Mutating a minibinder against a bacterial VOC domain-containing protein

Target, a VOC domain-containing protein from bacteria: MTNCLALVTFLTDDYDKAIAWFQTALGFVLLEDSDMGGGKRWVRMAPYPKSETAFLIAKAIGNQADSIGRQAGGRVGHFLFTDDFDGMIARMQSASVVFRESPRNEPYGKVVVFEDLHGNPWDLMQPAKT

Starting minibinder: MSEDERLLEKAKEYRKKIKEAGGDYKKKLAALVSIYESMSPEEKELQAEFKKEFLEARKKGKYSSKSSRSVSEDFGEFFFNKLEKYAKEQLAKQ

Predicted complex (target, then binder):
């Protein structure tokens, strides 16, 4: 057995909003949505069906709500790699995704900061070919 | 009909489409996508310009995070309101 980072938490106040946003804006797939009772759901989403790592969409409770949209304290907390930078931007623009800057060409690739549904900043990156 | 009158009517049409989605977030997202795909190049240019103003308003605390509204909902509302206001201002100059 090889160790794997299986799930990364995404905090939300609305499971269905998060699912819809990830599907529409980023084209992620819903892997699982199971009722756990008591208003809790086990919701996994990923860029594609066999992704090694997935998001666990988790409904914030108590003081966790203060972290919605600020999971990395205002810094970029997620990095989405793509082989179709312009196509991903066009998709996100159609869903009214807010980009914090104009796209940049860096030695390591193309990059632009965008916001998810809650305002967490992400990098969209197309790595430079080696 | 003048270009500014047409723009005013488009702004009202966009707001109507969003209102028709009601509280259904999936329908609201679909409406935003449909609106964007139907926008002219000039309207998309205006949206890009107004985005700068939206970002500045957020830096000043408008559209604070206490609401359960998504960023796309806030920006959509800002854009349609701004587009209508812009069109009215252009018509008033004539």
């Amino acid at each position: 057995m090889t160790n794997c980072l299986a799930l990364v938490t995404f905090l939300t106040d609305d499971y269905d909003k998060a699912i819809a946003w990830f599907q529409t804006a980023l084209g992620f797939v819903l892997l699982e949505d199971s009722d756990m009772g008591g208003g809790k759901r086990w919701v996994r989403m990923a860029p594609y069906p066999k992704s090694e790592t997935a998001f666990l969409i988790a409904k914030a409770i108590g003081n966790q709500a203060d972290s919605i949209g600020r999971q990395a304290g205002g810094r970029v907390g997620h990095f989405l790699f793509t082989d179709d930078f312009d196509g991903m931007i066009a998709r996100m623009q159609s869903a009214s995704v807010v980009f914090r800057e104009s796209p940049r060409n860096e030695p390591y690739g193309k990059v632009v900061v965008f916001e998810d549904l809650h305002g967490n900043p992400w990098d969209l990156m197309q790595p430079a070919k080696t | 009909m003048s270009e500014d009158e047409r723009l005013l009517e488009k702004a009202k049409e966009y707001r109507k489409k969003i209102k028709e989605a009601g509280g259904d977030y999936k329908k609201k997202l679909a409406a935003l996508v449909s609106i964007y795909e139907s926008m002219s190049p000039e309207e998309k240019e205006l949206q890009a310009e107004f985005k700068k103003e939206f970002l500045e308003a957020r830096k000043k605390g408008k559209y604070s995070s206490k609401s359960s509204r998504s960023v796309s909902e806030d920006f959509g509302e800002f854009f349609f309101n701004k587009l209508e206001k812009y069109a009215k201002e252009q018509l008033a100059k004539q």

Every structure and every effect on binding described here came from computation, and none was measured in an experiment.

Step 1. E73D and F75V, made together in binder helix 4, gave a predicted loss against the starting design. E73 had formed a salt bridge with target K17, whereas the shorter aspartate held no lasting contact. F75 had rested on target S96 and V98, and valine reached only S96. Binder S72 also let go of target S96. Both side chains seem to have lost useful reach, though their effects could not be separated. The starting design remained the current lead.

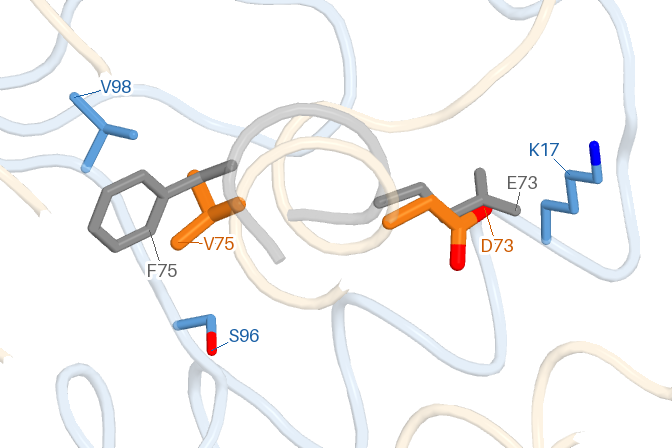
E73D and F75V, with old side chains in gray, new ones in orange and target K17, S96 and V98 in blue. In every panel, a dashed line is a polar contact in that particular model; some don't hold up in repeat predictions, and the text doesn't count them.

Step 2. With Y25F in helix 2, the modelled interaction got stronger. The tyrosine had lain against target K17 and A20, and phenylalanine kept both while adding W21. Removing the hydroxyl probably let the ring settle more comfortably on this largely nonpolar patch of target helix. The mutation was carried forward.

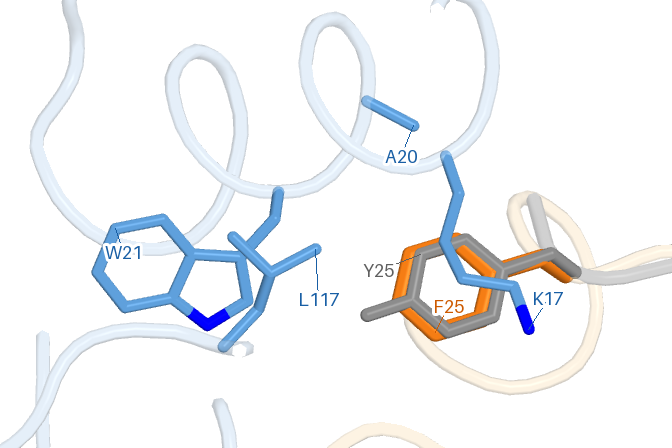
Y25F beside target K17, A20, W21 and L117.

Step 3. Q47Y, in helix 3, was predicted to bind far worse than the current lead. The glutamine had only grazed target Q93 and S96, yet with tyrosine there the binder could no longer be placed reliably. Such light contacts do not explain the size of the loss, although the ring may have lacked room among its neighbours in this sequence. The variant was dropped.

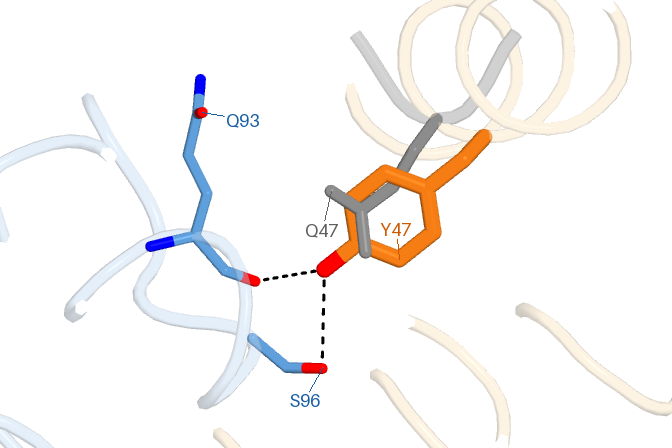
Q47Y near target Q93 and S96.

Step 4. Y36S in helix 2 brought a large predicted loss and was discarded. Y36 had covered target Q93 and S94, near the end of a helix, and had hydrogen-bonded to Q93. The serine variant had no well-defined binding mode. Serine keeps a hydroxyl but holds it close to the backbone, so it presumably supplied neither the reach nor the flat surface of tyrosine.

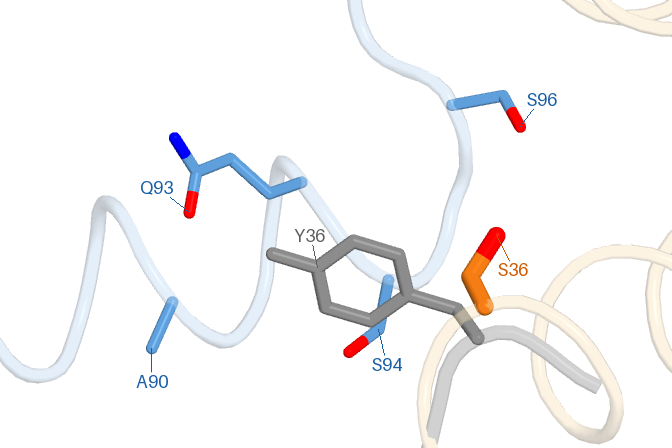
Y36S with target A90, Q93, S94 and S96.

Step 5. The V33S variant, also in helix 2, was expected to be a weaker binder. Valine had sat against target S94 and A95, with a main-chain hydrogen bond to S94. Serine still hydrogen-bonded to S94 but gave up the packing. Binder L32 and E37 picked up contacts, while others disappeared, including that of binder F54 with target V98. Polar bonding apparently did not repay the lost nonpolar fit, and V33 stayed.

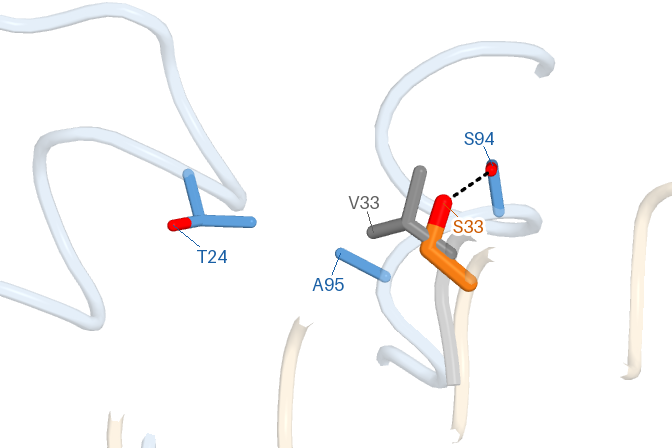
V33S next to target T24, S94 and A95.

Step 6. S72L in helix 4 made the modelled interaction much weaker. Serine had hydrogen-bonded to the backbone of target A95 and S96, while leucine merely leaned on S96. Binder V71 gained target H118, but binder F25 and L29 both lost target W21. A bulky, branched hydrocarbon beside polar backbone may have pushed the neighbouring interface out of position. The current lead was unchanged.

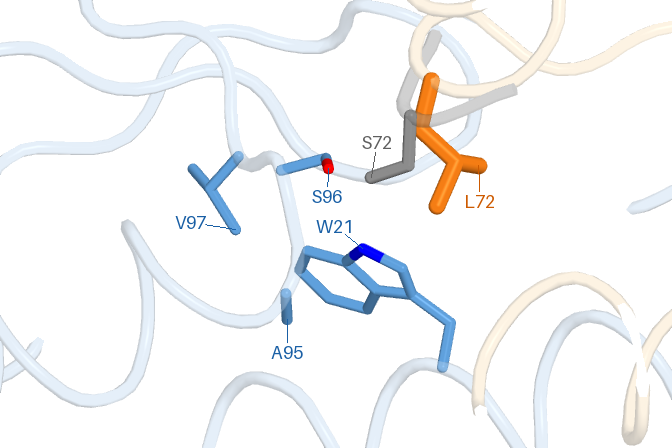
S72L among target W21, A95, S96 and V97.

Step 7. S70G, in the loop before helix 4, was combined with F75Y in that helix, and the pair was predicted to bind far worse. S70 had touched target L117, and F75 had covered target S96 and V98. No dependable complex emerged for the variant. Glycine might have loosened the loop, or the new hydroxyl might have fitted poorly, but neither could be singled out. Both were left behind.

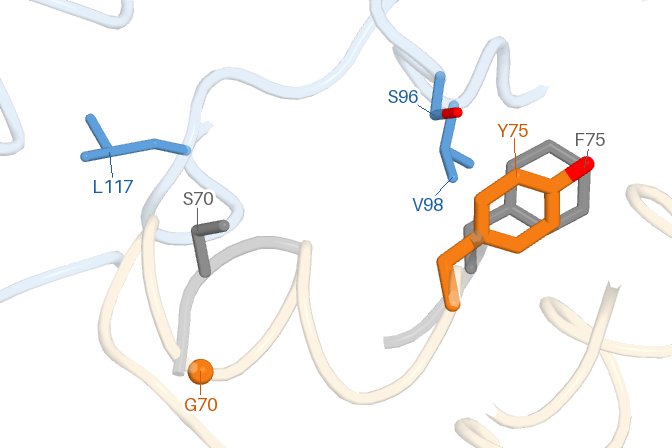
S70G and F75Y, laid onto the earlier design's pose, with target S96, V98 and L117.

Step 8. S72N left predicted binding about the same. Asparagine preserved the hydrogen bond to the backbone of target A95 and the packing against S96, though not the bond to the S96 backbone. Since asparagine approaches leucine in size, the loss in step 6 may have owed as much to nonpolar character and shape as to bulk. The current lead kept its serine.

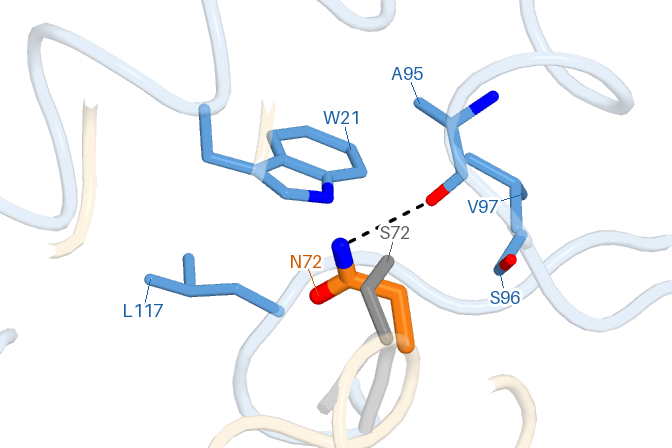
S72N surrounded by target W21, A95, S96, V97 and L117.

Step 9. With Y36I, the design was expected to be a much weaker binder. As with serine, the tyrosine's hold on target Q93 and S94 gave way to an uncertain placement of the whole binder. Hydrophobicity alone therefore seemed insufficient here: a short, beta-branched side chain is a poor substitute for a long, flat ring. Y36 was retained.

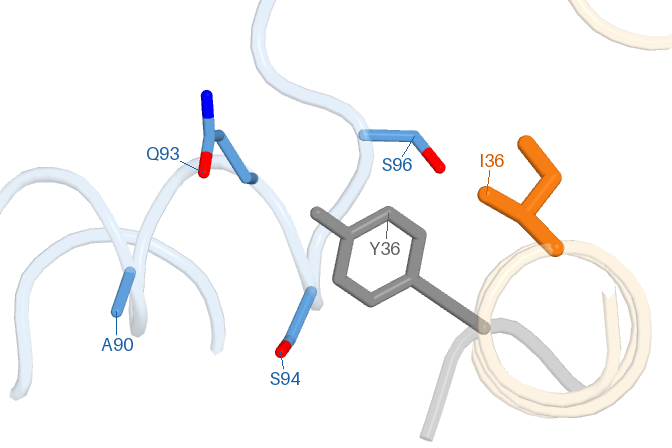
Y36I facing target A90, Q93, S94 and S96.

Step 10. L32R in helix 2 produced a predicted gain. Arginine, like the leucine before it, only brushed target S94 and S96, so its own contacts did not account for the result. Its neighbours shifted, with binder F25 gaining target L117 and binder L29 gaining target A95. Both lost target W21, and L29 also left A20. A flexible polar side chain may simply suit a position beside serines better. R32 joined F25 in the current lead.

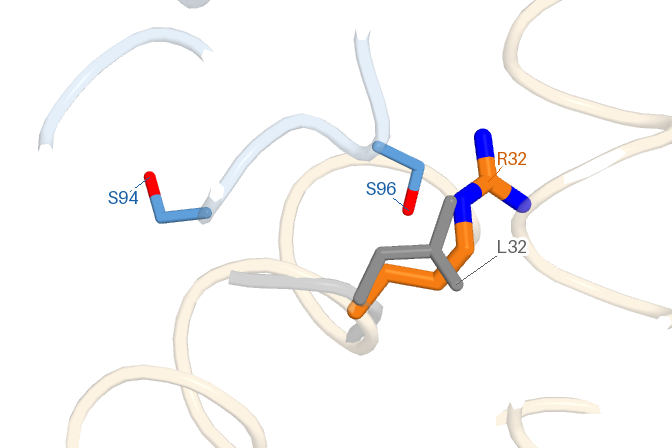
L32R close to target S94 and S96.

Step 11. Y36F and F75Y together weakened the modelled interaction. One ring lost a hydroxyl and the other gained one, but position 36 still lay on target Q93 and S94, and position 75 on target S96 and V98. Y36 showed no hydrogen bond to Q93 in the current lead at this stage, and the variant even gained contacts through binder E37 and E73. The contacts thus left the loss unexplained, and neither mutation was kept.

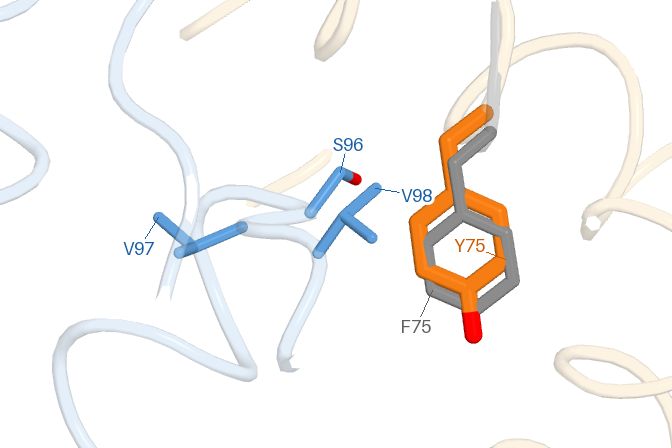
F75Y against target S96, V97 and V98.

Step 12. R58I in helix 3 led to a large predicted loss. Arginine had formed a salt bridge with E115 on a target strand, while also lying near the positive charge of target R100. Isoleucine made no persistent contact with the target. The attraction to E115 appears to have been worth considerably more than any relief from repulsion by R100, and R58 stayed.

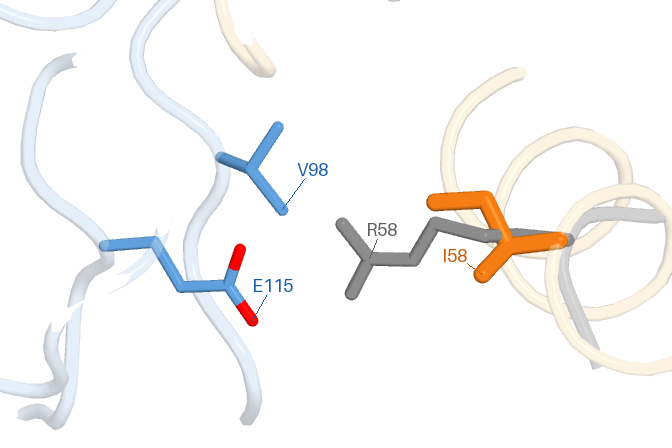
R58I with target V98 and E115.

Step 13. F25D in helix 2, paired with S68K in the loop before helix 4, was predicted to bind far worse. F25 had been nestled among target K17, A20 and L117, while S68 had only skimmed K17. The variant found no convincing position on the target. A carboxylate on that nonpolar patch would plausibly be costly, as would a lysine beside K17, and either or both could have been responsible. The pair was rejected.

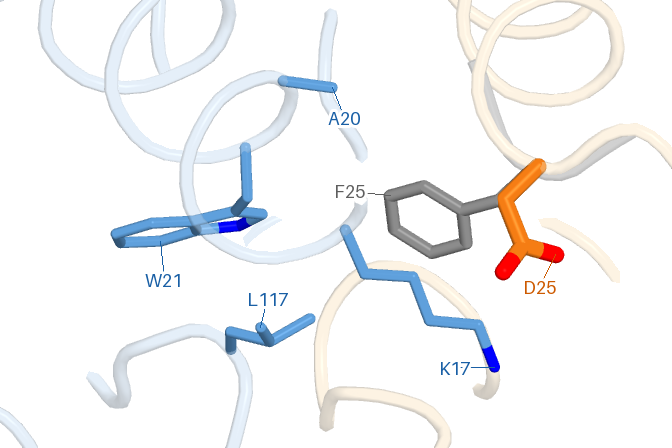
F25D, superimposed on the earlier design's pose, with target K17, A20, W21 and L117.

Step 14. L55Y in helix 3 made the modelled interaction far weaker. Leucine had been in marginal contact with target V98 and F99, and with tyrosine the arrangement of the complex became uncertain. There was little direct contact to lose, so crowding by the longer, rigid ring is a possible cause. L55 remained in place.

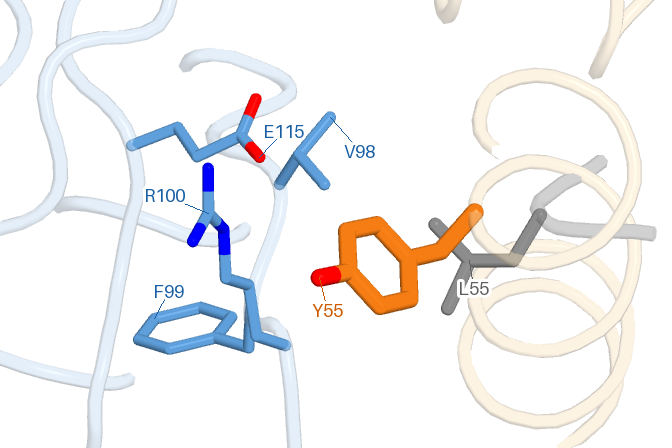
L55Y near target V98, F99, R100 and E115.

Step 15. L29P was expected to give a much weaker binder. From helix 2, leucine had spanned target T24 and A95, linking separate helices of the target, and the proline variant could not be positioned with any certainty. Proline shortens that reach and lacks the amide hydrogen needed for helical bonding, so it probably also distorted the helix carrying binder F25, V33 and Y36. It was not adopted.

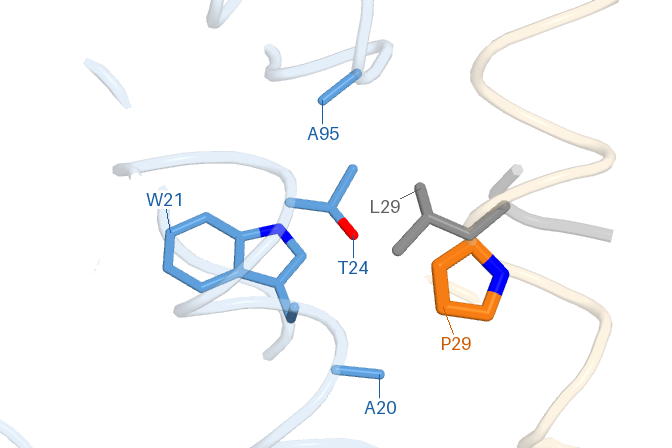
L29P alongside target A20, W21, T24 and A95.

Step 16. Q47Y and K51N, a turn apart in helix 3, were together predicted to bind better. In the current lead, Q47 had hydrogen-bonded to the backbone of target Q93. Tyrosine instead lay against target Q93 and F99 and bonded to the backbone of V97. N51 kept the lysine's hydrogen bond to the F99 backbone and added packing against that residue. Elsewhere, binder F25 regained target W21, and binder E73 its salt bridge with target K17. Q47Y without K51N had caused a large predicted loss in step 3, so the shorter asparagine may have made room for the ring. However, L32R had also arrived in between, and K51N was never tried alone. Both mutations were carried forward.

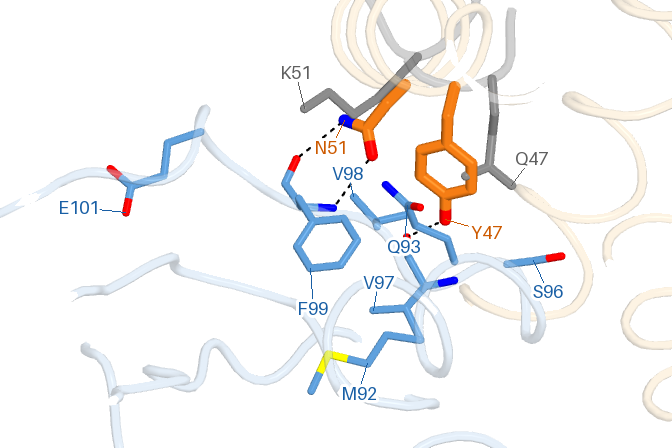
Q47Y and K51N with target Q93, V97, F99 and their neighbours.

Step 17. E49R and F54Y, both in helix 3, made no appreciable difference to predicted binding. Position 49 had no regular partner on the target with either charge, and tyrosine at 54 sat on target V98 as phenylalanine had. The ring seemed to provide that contact with or without a hydroxyl. The current lead stood.

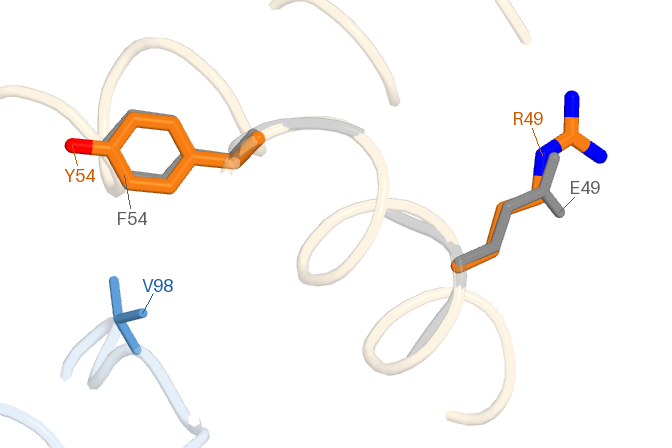
E49R and F54Y, shown with target V98.

Step 18. With K12R in helix 1, the modelled interaction was essentially unchanged. Neither side chain engaged the target in a sustained way, and the exchange preserved the positive charge, which fits a neutral result. The mutation was not taken up.

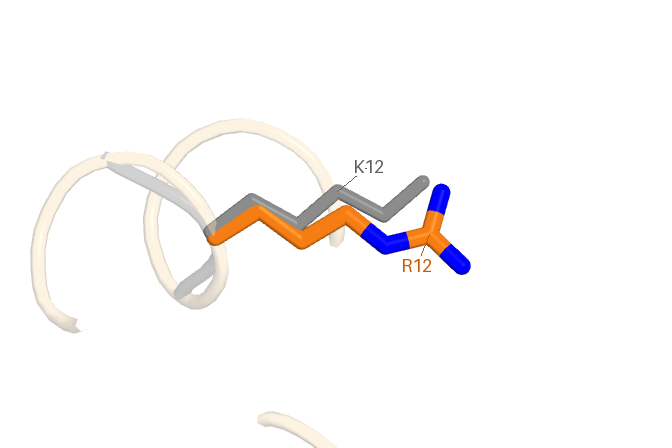
K12R, with no target residue near enough to be drawn.

Step 19. S72G was predicted to bind about as well as the current lead. By now the serine rested on target L117 and no longer made its earlier hydrogen bonds. Glycine only grazed target S96, while binder V71 took up packing on L117 and binder F25, V33 and N51 each lost some contact. A side chain at 72 thus seemed dispensable in this setting, but removing it offered no advantage, and serine stayed.

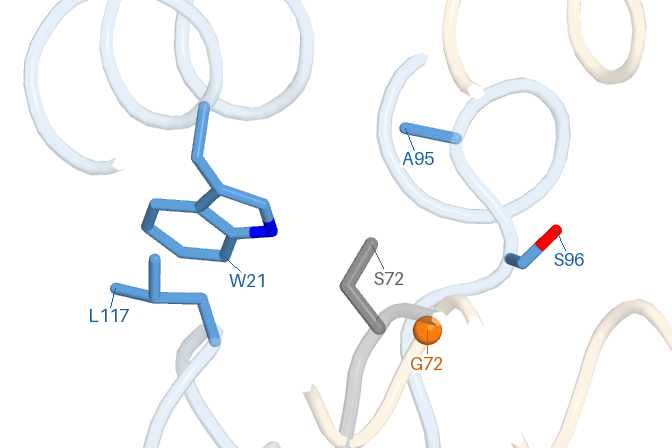
S72G amid target W21, A95, S96 and L117.

The best design overall was the one from step 16, carrying Y25F, L32R, Q47Y and K51N. It was predicted to bind far better than the starting design, and its interface was modelled with confidence.

Final sequence: MSEDERLLEKAKEYRKKIKEAGGDFKKKLAARVSIYESMSPEEKELYAEFNKEFLEARKKGKYSSKSSRSVSEDFGEFFFNKLEKYAKEQLAKQ

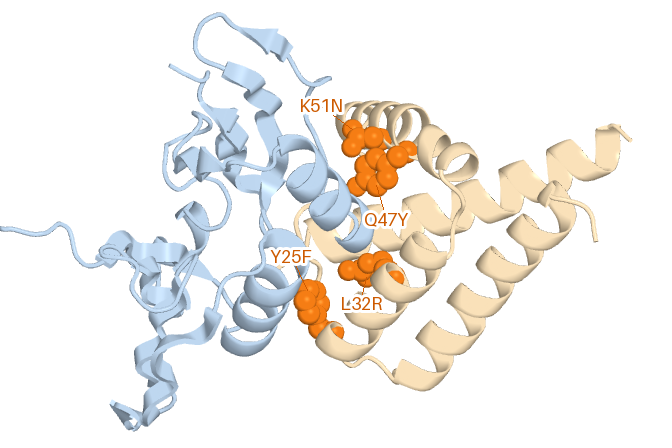
The whole final complex, with the target in pale blue, the binder in pale orange and the side chains changed by Y25F, L32R, Q47Y and K51N as orange spheres.

On the target's helices, the predictions favored nonpolar and aromatic side chains from binder helix 2: phenylalanine at 25 against target K17, A20, W21 and the nearby loop residue L117, leucine at 29 between T24 and A95, valine at 33 on S94, and tyrosine at 36 on Q93 and S94. Arginine was preferred to leucine at binder position 32, and in the final model it hydrogen-bonded to target S96.

Along the target loop from S96 to R100, they favored rings combined with hydrogen bonds to its backbone. Binder F54 and F75 covered target V98, while the binder pair Y47 and N51 packed against target F99 and bonded to the main chain of V97 and F99. Binder V71 made a further main-chain link with target L117. The favored designs also offered long, oppositely charged partners for the target's charges, most clearly R58 for target E115 and, less certainly, E73 for target K17. Binder position 72 accepted a small or polar residue.

The predictions argued against replacing the ring at binder position 36 with serine or isoleucine, putting serine at 33 or proline at 29, placing leucine at 72 or tyrosine at 55, and giving up the salt bridge at 58. F75Y appeared only in pairs with a predicted loss, so it remained suspect without being isolated. Tyrosine at 47 was favored only in the company of N51 and R32, so a large side chain on this surface is best judged together with the residues around it.